The target was an HTH iclR-type domain-containing protein.

Target sequence: MNWLDRLSVRELRALRFLREKPQGASLKEISDSLGIPPSSAHGLMQKLLALNLVDKNGQGKYYLTKAGEQVLEKIGAIITG

Starting antibody Fv, numbered sequentially along each chain: VH: EVQLLESGGGLVQPGGSLRLSCAASGFTVSTNYVAWVRQAPGKGLEWVSRINGDSGNTHYADSVKGRFTISRDNSKNTLYLQMNSLRAEDTAVYYCAGERKIYNPRYGRYDPQPLEHWGQGTLVTVSS VL: DIQMTQSPSSLSASVGDRVTITCRASQSIYDDLAWYQQKPGKAPKLLIYKASTLQTGVPSRFSGSGSGTEFSLTISGLQPDDFATYYCQQYLLAFLTFGQGTKVEIK

Modelled complex:
Amino acid sequence: MNWLDRLSVRELRALRFLREKPQGASLKEISDSLGIPPSSAHGLMQKLLALNLVDKNGQGKYYLTKAGEQVLEKIGAIITG
Amino acid sequence: EVQLLESGGGLVQPGGSLRLSCAASGFTVSTNYVAWVRQAPGKGLEWVSRINGDSGNTHYADSVKGRFTISRDNSKNTLYLQMNSLRAEDTAVYYCAGERKIYNPRYGRYDPQPLEHWGQGTLVTVSS
Amino acid sequence: DIQMTQSPSSLSASVGDRVTITCRASQSIYDDLAWYQQKPGKAPKLLIYKASTLQTGVPSRFSGSGSGTEFSLTISGLQPDDFATYYCQQYLLAFLTFGQGTKVEIK
């Protein structure tokens, strides 16, 4: 599966942001970090949830899954390699 | 002792609907993942759907997407599977299975876990 | 999806034999691989998780190995109770996938 074909730059930036957040991040924190409106951040996060690259707890915090980390590792290898 | 008890199986015509339930005890739906796994007669195991009991986030196998809906009622510690537009190929024993959520503080995530607990299954037969 | 290819589909062996079942993933799943045993008319039972860790109460004659894309389940000293179908399963992704199963028959 080629993740570069399935993920936008903003989606990749969201994944990288979440990798640095061991306690998770709210939608507002993601919106602020990416410099996009909350409605856009919500749509972006819905896609990442559906792909199982992120997950969400009942308090609305998003966190990177192990599969999400694998995607970042694979994309990093392609770019550098 | 963990117990997962499926109910709601039966005989239904193609195009019909059925709702399965899975009552849990000794296993907390609201803090874990719960899944439906099915097995057609004489065939292997096929994952159907999974829900994060905490957030309500869901995933579905392509074969059931748009037709089946997984849900839970945390106050009853119960998992549901609403099955619509049933087809003959949906004939199977449907198992409820539990996956504990275990936090990994090193990585800031819940690590993947196996399906540790299984119910005994409920039979759904789709036949004209 | 991550496809899981299991082999053989069936095997016959005698009590006391050493048998090995293999499982291949279509992409790396690290060690997020489980093995289940299922006897006729019963729910599956977790035997091994994280590729090689025995679930509590599972006899030590069962062992698992592998990582990445290639995995195996070994039964050393096959017993009559081991007549069953065995499934591998990846759990890295929420889109859980099982191998097609291996039926172990006692001669």

All the structures and binding outcomes here were computed, not measured.

## Candidate 1

We began with VH Tyr110Ile, where the tyrosine packed against target Tyr63. In the predictions, this variant behaved as a badly compromised binder relative to the starting design, our first reference. No reliable pose emerged. Branched isoleucine probably could not replace a broad ring against another aromatic.

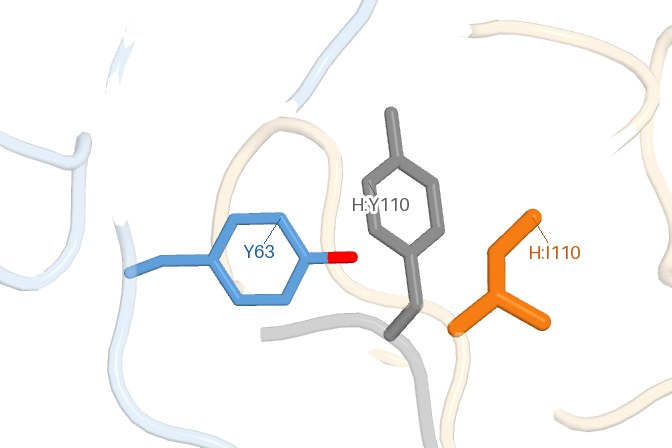
VH Tyr110Ile near target Tyr63, with the old side chain gray, the new one orange and target residues blue. Here and below, any dashes link polar atoms that lie close in one sampled model; only those that persist from model to model count as bonds in the text.

## Candidate 2

Next came VH Arg109Asp. The arginine lay against target Thr65 and Lys66, close to the lysine's like charge. The predicted verdict was a severely impaired binder, with no dependable pose. Reversing the charge might look attractive, but arginine's long reach and packing may have mattered more than the repulsion.

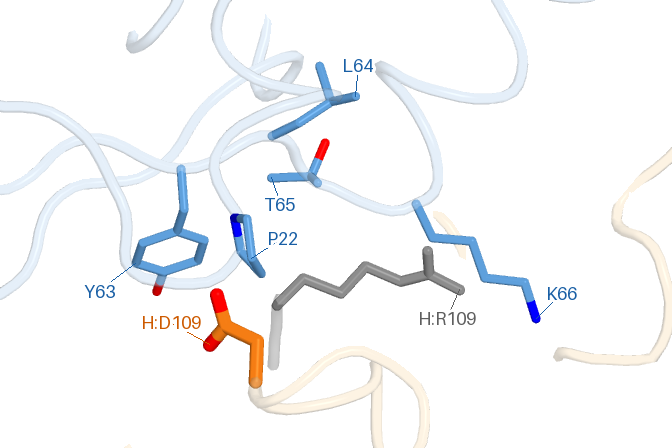
VH Arg109Asp, overlaid on the earlier pose, near target Thr65 and Lys66.

## Candidate 3

VH Gly108Tyr replaced a glycine that only grazed target Pro22 and Tyr63. With this edit included, the binder was predicted to outbind the reference. The tyrosine packed against target Pro22, plausibly because proline's ring suits an aromatic face. This became the reference.

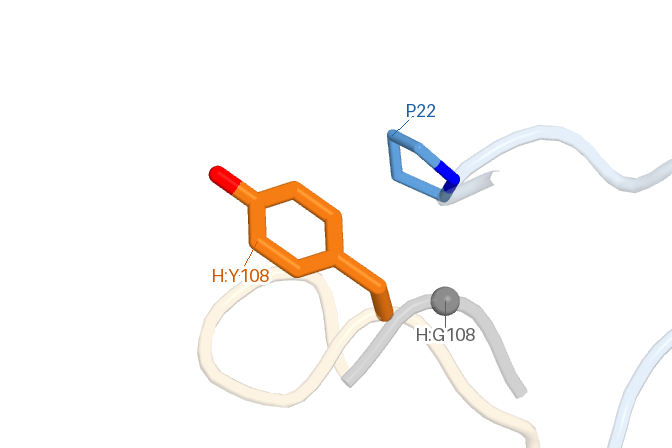
VH Gly108Tyr beside target Pro22.

## Candidate 4

In VL Gln27Tyr/Leu92Thr, the original glutamine brushed target Met1, and the leucine packed against target Lys66 and Ala67. The predicted effect on binding was a large reduction. VL Tyr27 settled against Met1, but Thr92 only skimmed target Gln70, and VL Leu93 lost target Asn52. Lost packing may explain this, though neither edit was tested alone.

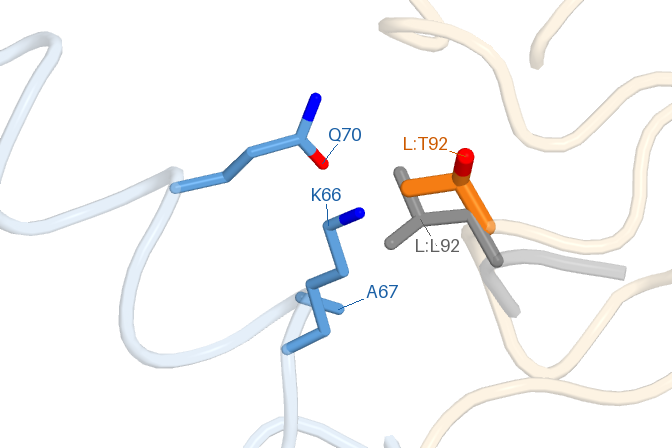
VL Leu92Thr with target Lys66, Ala67 and Gln70.

## Candidate 5

We turned to VH Ser55Leu with VL Ser28Glu. VH Ser55 hydrogen-bonded to target Lys56's backbone and packed against Lys56 and Asn57; VL Ser28's backbone bonded to target Gln70. The variant was expected to bind far less avidly than the reference. Its pose was uncertain, so crowding by either larger side chain remained a guess.

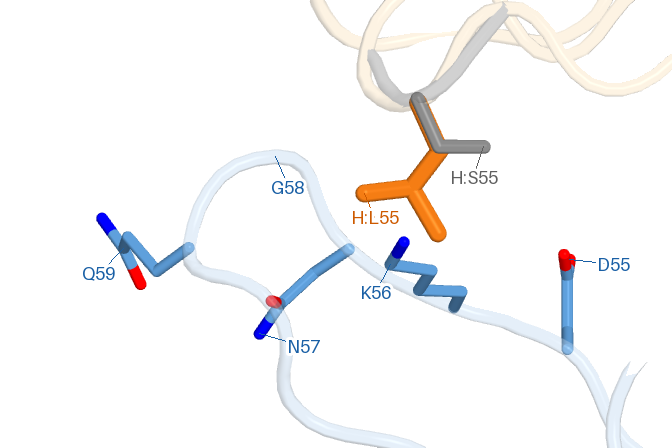
VH Ser55Leu, overlaid on the earlier pose, near target Lys56 and Asn57.

## Candidate 6

VH Tyr33Gly/Asp54Gly removed two side chains. The tyrosine hydrogen-bonded to target Asp55, while the aspartate touched target Asn57 and bonded to Gly58's backbone. The variant behaved in the modelling as a much weaker binder, without a convincing pose. Two glycines probably sacrificed polar contacts and loosened the loops.

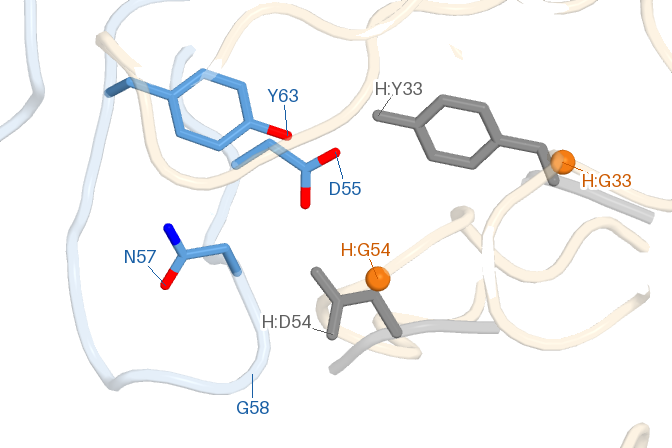
VH Tyr33Gly/Asp54Gly, overlaid on the earlier pose, near target Asp55, Asn57 and Gly58.

## Candidate 7

Then came VL Tyr30Gln/Leu92His. The tyrosine packed against target Lys66 and Gln70 and hydrogen-bonded to Glu73; the leucine rested on target Lys66 and Ala67. The computed verdict was a greatly impaired binder. VL Gln30 bonded to Lys66 and His92 to Gln70, but those bonds apparently could not repay the lost packing and lost hydrogen bonds elsewhere.

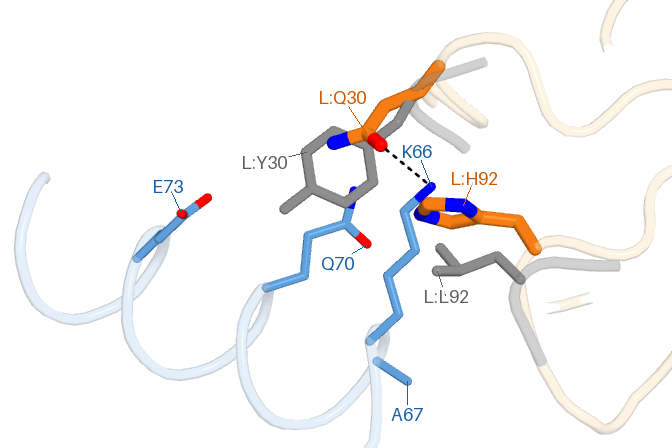
VL Tyr30Gln/Leu92His with target Lys66, Ala67, Gln70 and Glu73.

## Candidate 8

VH Arg109Ala was paired with VL Leu93Asn. The arginine lay along target Lys66, and the leucine against target Asn52 and Ala67. With both edits, the binder was predicted to fall far short of the reference. No trustworthy pose appeared. Both edits removed packing surface, so either could have been responsible.

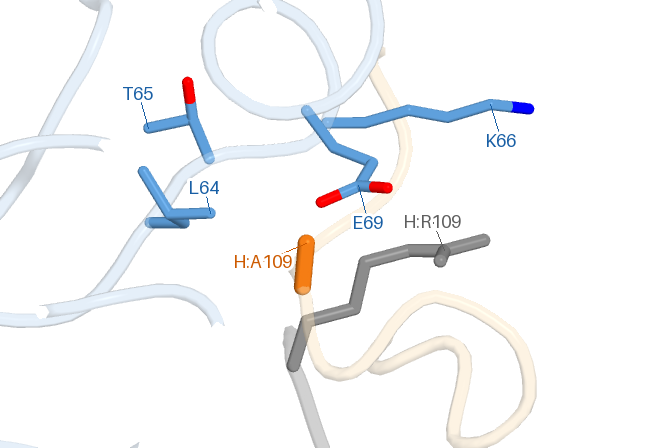
VH Arg109Ala near target Thr65, Lys66 and Glu69.

## Candidate 9

VH Pro112Glu with VL Ser28Asn changed a proline packed against target Lys66 and the serine whose backbone bonded to target Gln70. The modelled effect on binding was a steep reduction. VH Glu112 merely brushed target Asn52, VL Asn28 found no stable partner, and VH Asn52 and Ser55 lost their bonds to target Lys56's backbone. Perhaps the whole binder had shifted.

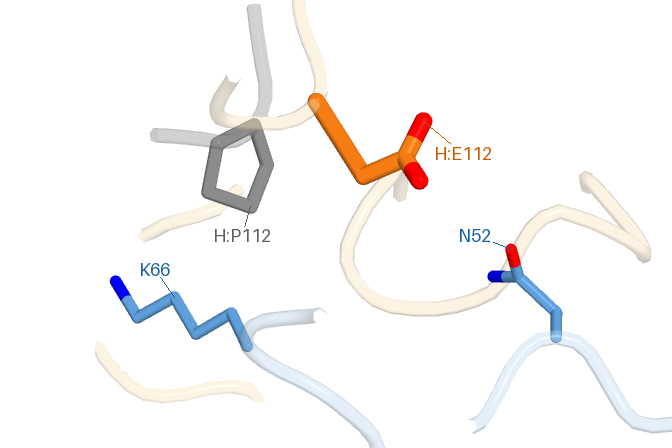
VH Pro112Glu with target Asn52 and Lys66.

## Candidate 10

In VH Asp54Glu/Arg109Leu, the original aspartate contacted target Asn57 and Gly58's backbone, and the arginine target Lys66. The variant was predicted to bind much less avidly and could not be placed reliably. Glutamate may have overreached, or leucine may have been too short; the pair could not tell us.

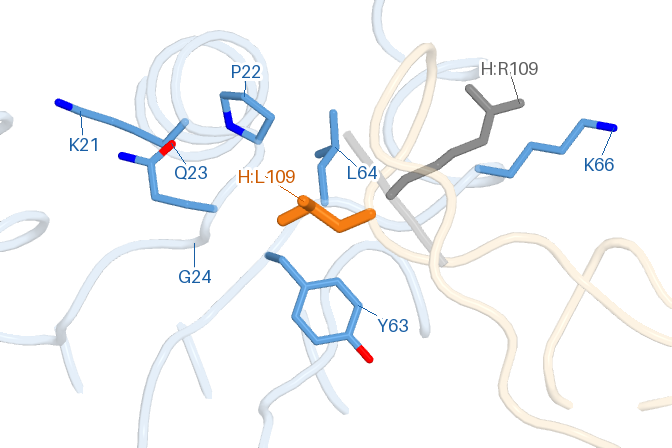
VH Arg109Leu near target Tyr63, Leu64 and Lys66.

## Candidate 11

Now VH Tyr33Gly stood alone, removing the tyrosine that hydrogen-bonded to target Asp55. It behaved computationally as a seriously compromised binder. Glycine made no lasting contact. VH Ser55 picked up target Asp55, but neighboring bonds to the backbone of target Lys56 and Gly58 vanished, suggesting that the tyrosine held this network in register.

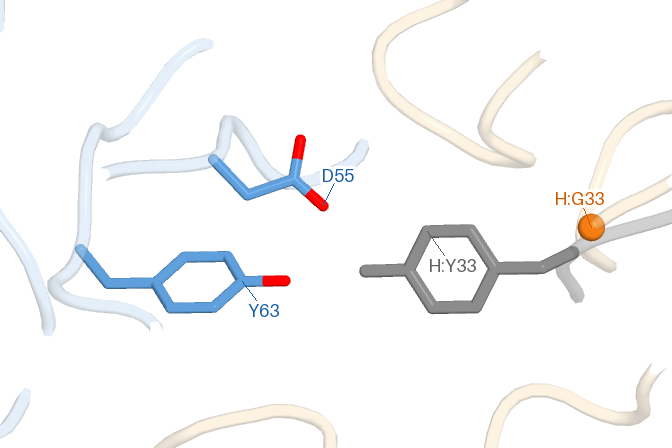
VH Tyr33Gly with target Asp55 and Tyr63.

## Candidate 12

We then tried VH Asn57Ile with VL Leu92Trp. The asparagine rested on target Leu49, and the leucine on target Lys66 and Ala67. The predicted verdict was an improved binder. VH Ile57 packed against target Leu49 and Lys56, while VL Trp92 covered target Ala67 and Val71 and hydrogen-bonded to Gln70. Added nonpolar packing plausibly outweighed losses elsewhere, including VH Tyr103's bond to target Pro22's backbone. Neither edit could take sole credit, and both joined the reference.

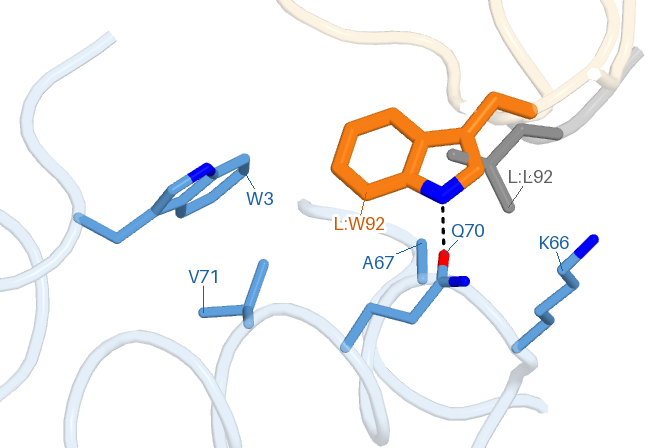
VL Leu92Trp with target Lys66, Ala67, Gln70 and Val71.

## Candidate 13

VL Asp32Gln neutralized an aspartate that formed a salt bridge with target Lys66. With this edit, the binder was expected to underperform the reference by a wide margin. Glutamine scarcely reached the lysine, and VL Asp31 lost its own bridge to it. The two acids probably held Lys66 together.

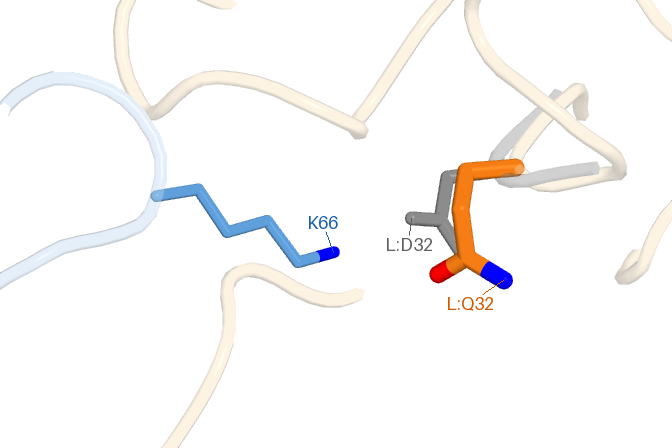
VL Asp32Gln beside target Lys66, with the old binder overlaid on the new pose.

## Candidate 14

VH Tyr108Glu/Arg109Asp replaced the ring on target Pro22 and the arginine, which lay along target Lys66 and now also formed a salt bridge with Glu69. The computed effect on binding was a sharp reduction, with no credible pose. The acids probably gave up packing and may have repelled target Glu69.

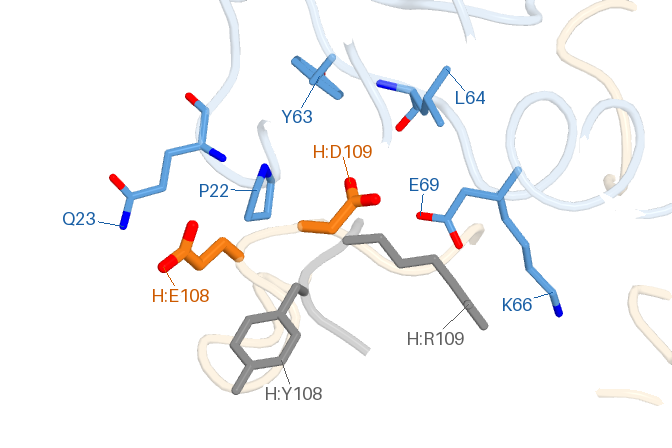
VH Tyr108Glu/Arg109Asp, overlaid on the earlier pose, near target Pro22, Lys66 and Glu69.

## Candidate 15

VH Tyr108Gly restored the original glycine, removing the ring from target Pro22. This variant was predicted to bind about as well as the reference. Glycine hardly touched the proline, so the tyrosine's earlier benefit perhaps mattered less once VH Ile57 and VL Trp92 were present. The reference kept its tyrosine.

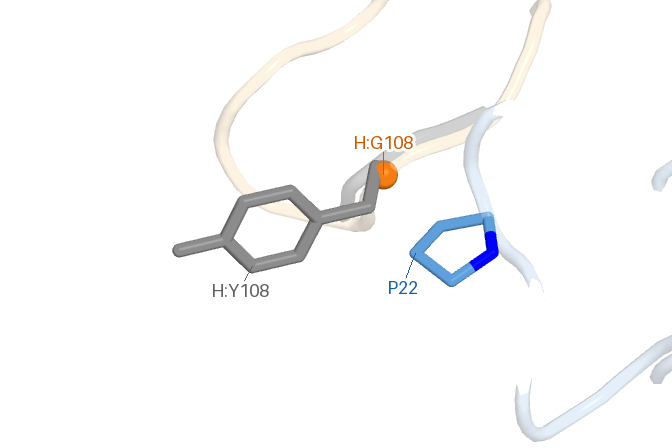
VH Tyr108Gly beside target Pro22.

## Candidate 16

VL Ala94Glu changed an alanine that nestled against target Asn52 and hydrogen-bonded to it through its backbone. In the predictions, it behaved as a heavily compromised binder. Glutamate found no consistent partner, VL Trp92 left target Ala67, and VL Asp31 lost its bridge to target Lys66. A long, charged side chain probably did not fit.

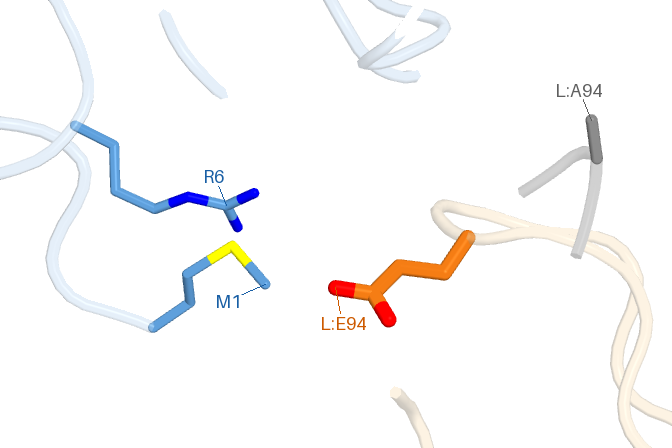
VL Ala94Glu near target Met1 and Arg6, with the old binder overlaid on the new pose.

## What the predictions favored

The best design was candidate 12, carrying VH Asn57Ile/Gly108Tyr and VL Leu92Trp. It was predicted to bind far better than the starting design, with a confidently modelled interface.

Final sequence: VH: EVQLLESGGGLVQPGGSLRLSCAASGFTVSTNYVAWVRQAPGKGLEWVSRINGDSGITHYADSVKGRFTISRDNSKNTLYLQMNSLRAEDTAVYYCAGERKIYNPRYYRYDPQPLEHWGQGTLVTVSS VL: DIQMTQSPSSLSASVGDRVTITCRASQSIYDDLAWYQQKPGKAPKLLIYKASTLQTGVPSRFSGSGSGTEFSLTISGLQPDDFATYYCQQYWLAFLTFGQGTKVEIK

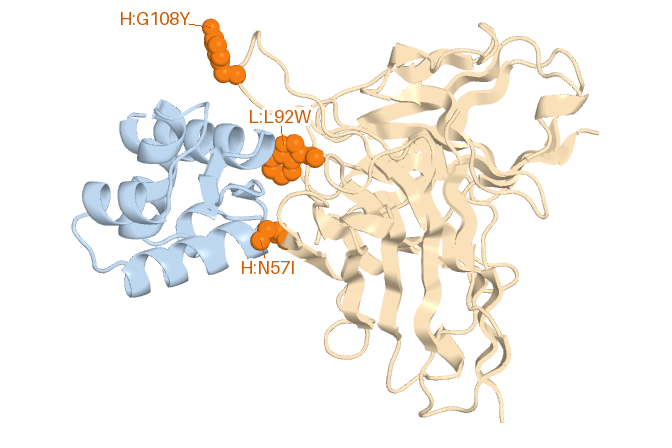
The final complex, with the target pale blue, the binder pale orange and the changed side chains as orange spheres.

Along the target's Asp55 to Gly58 stretch, the predictions favored hydrogen bonding from VH Tyr33 and the compact, polar VH Asn52, Asp54 and Ser55. Around target Lys66, they favored acids at VL 31 and 32, with packing from VH Pro112 and Arg109, which also reached target Glu69.

Elsewhere they favored rings and nonpolar surface: VH Tyr110 on target Tyr63, VL Tyr30 on target Gln70, and, as a pair, VH Ile57 on target Leu49 and VL Trp92 on target Ala67 and Val71. Target Asn52 suited VL Leu93 and a small residue at VL 94. VH Tyr108 helped early but later seemed dispensable.

The changes to avoid, by these predictions, were stripping the ring from VH 33 or 110, neutralizing VL Asp32, trading packing for small polar groups, and adding acids at VL 94 or VH 109, however inviting the nearby target lysine made the latter look.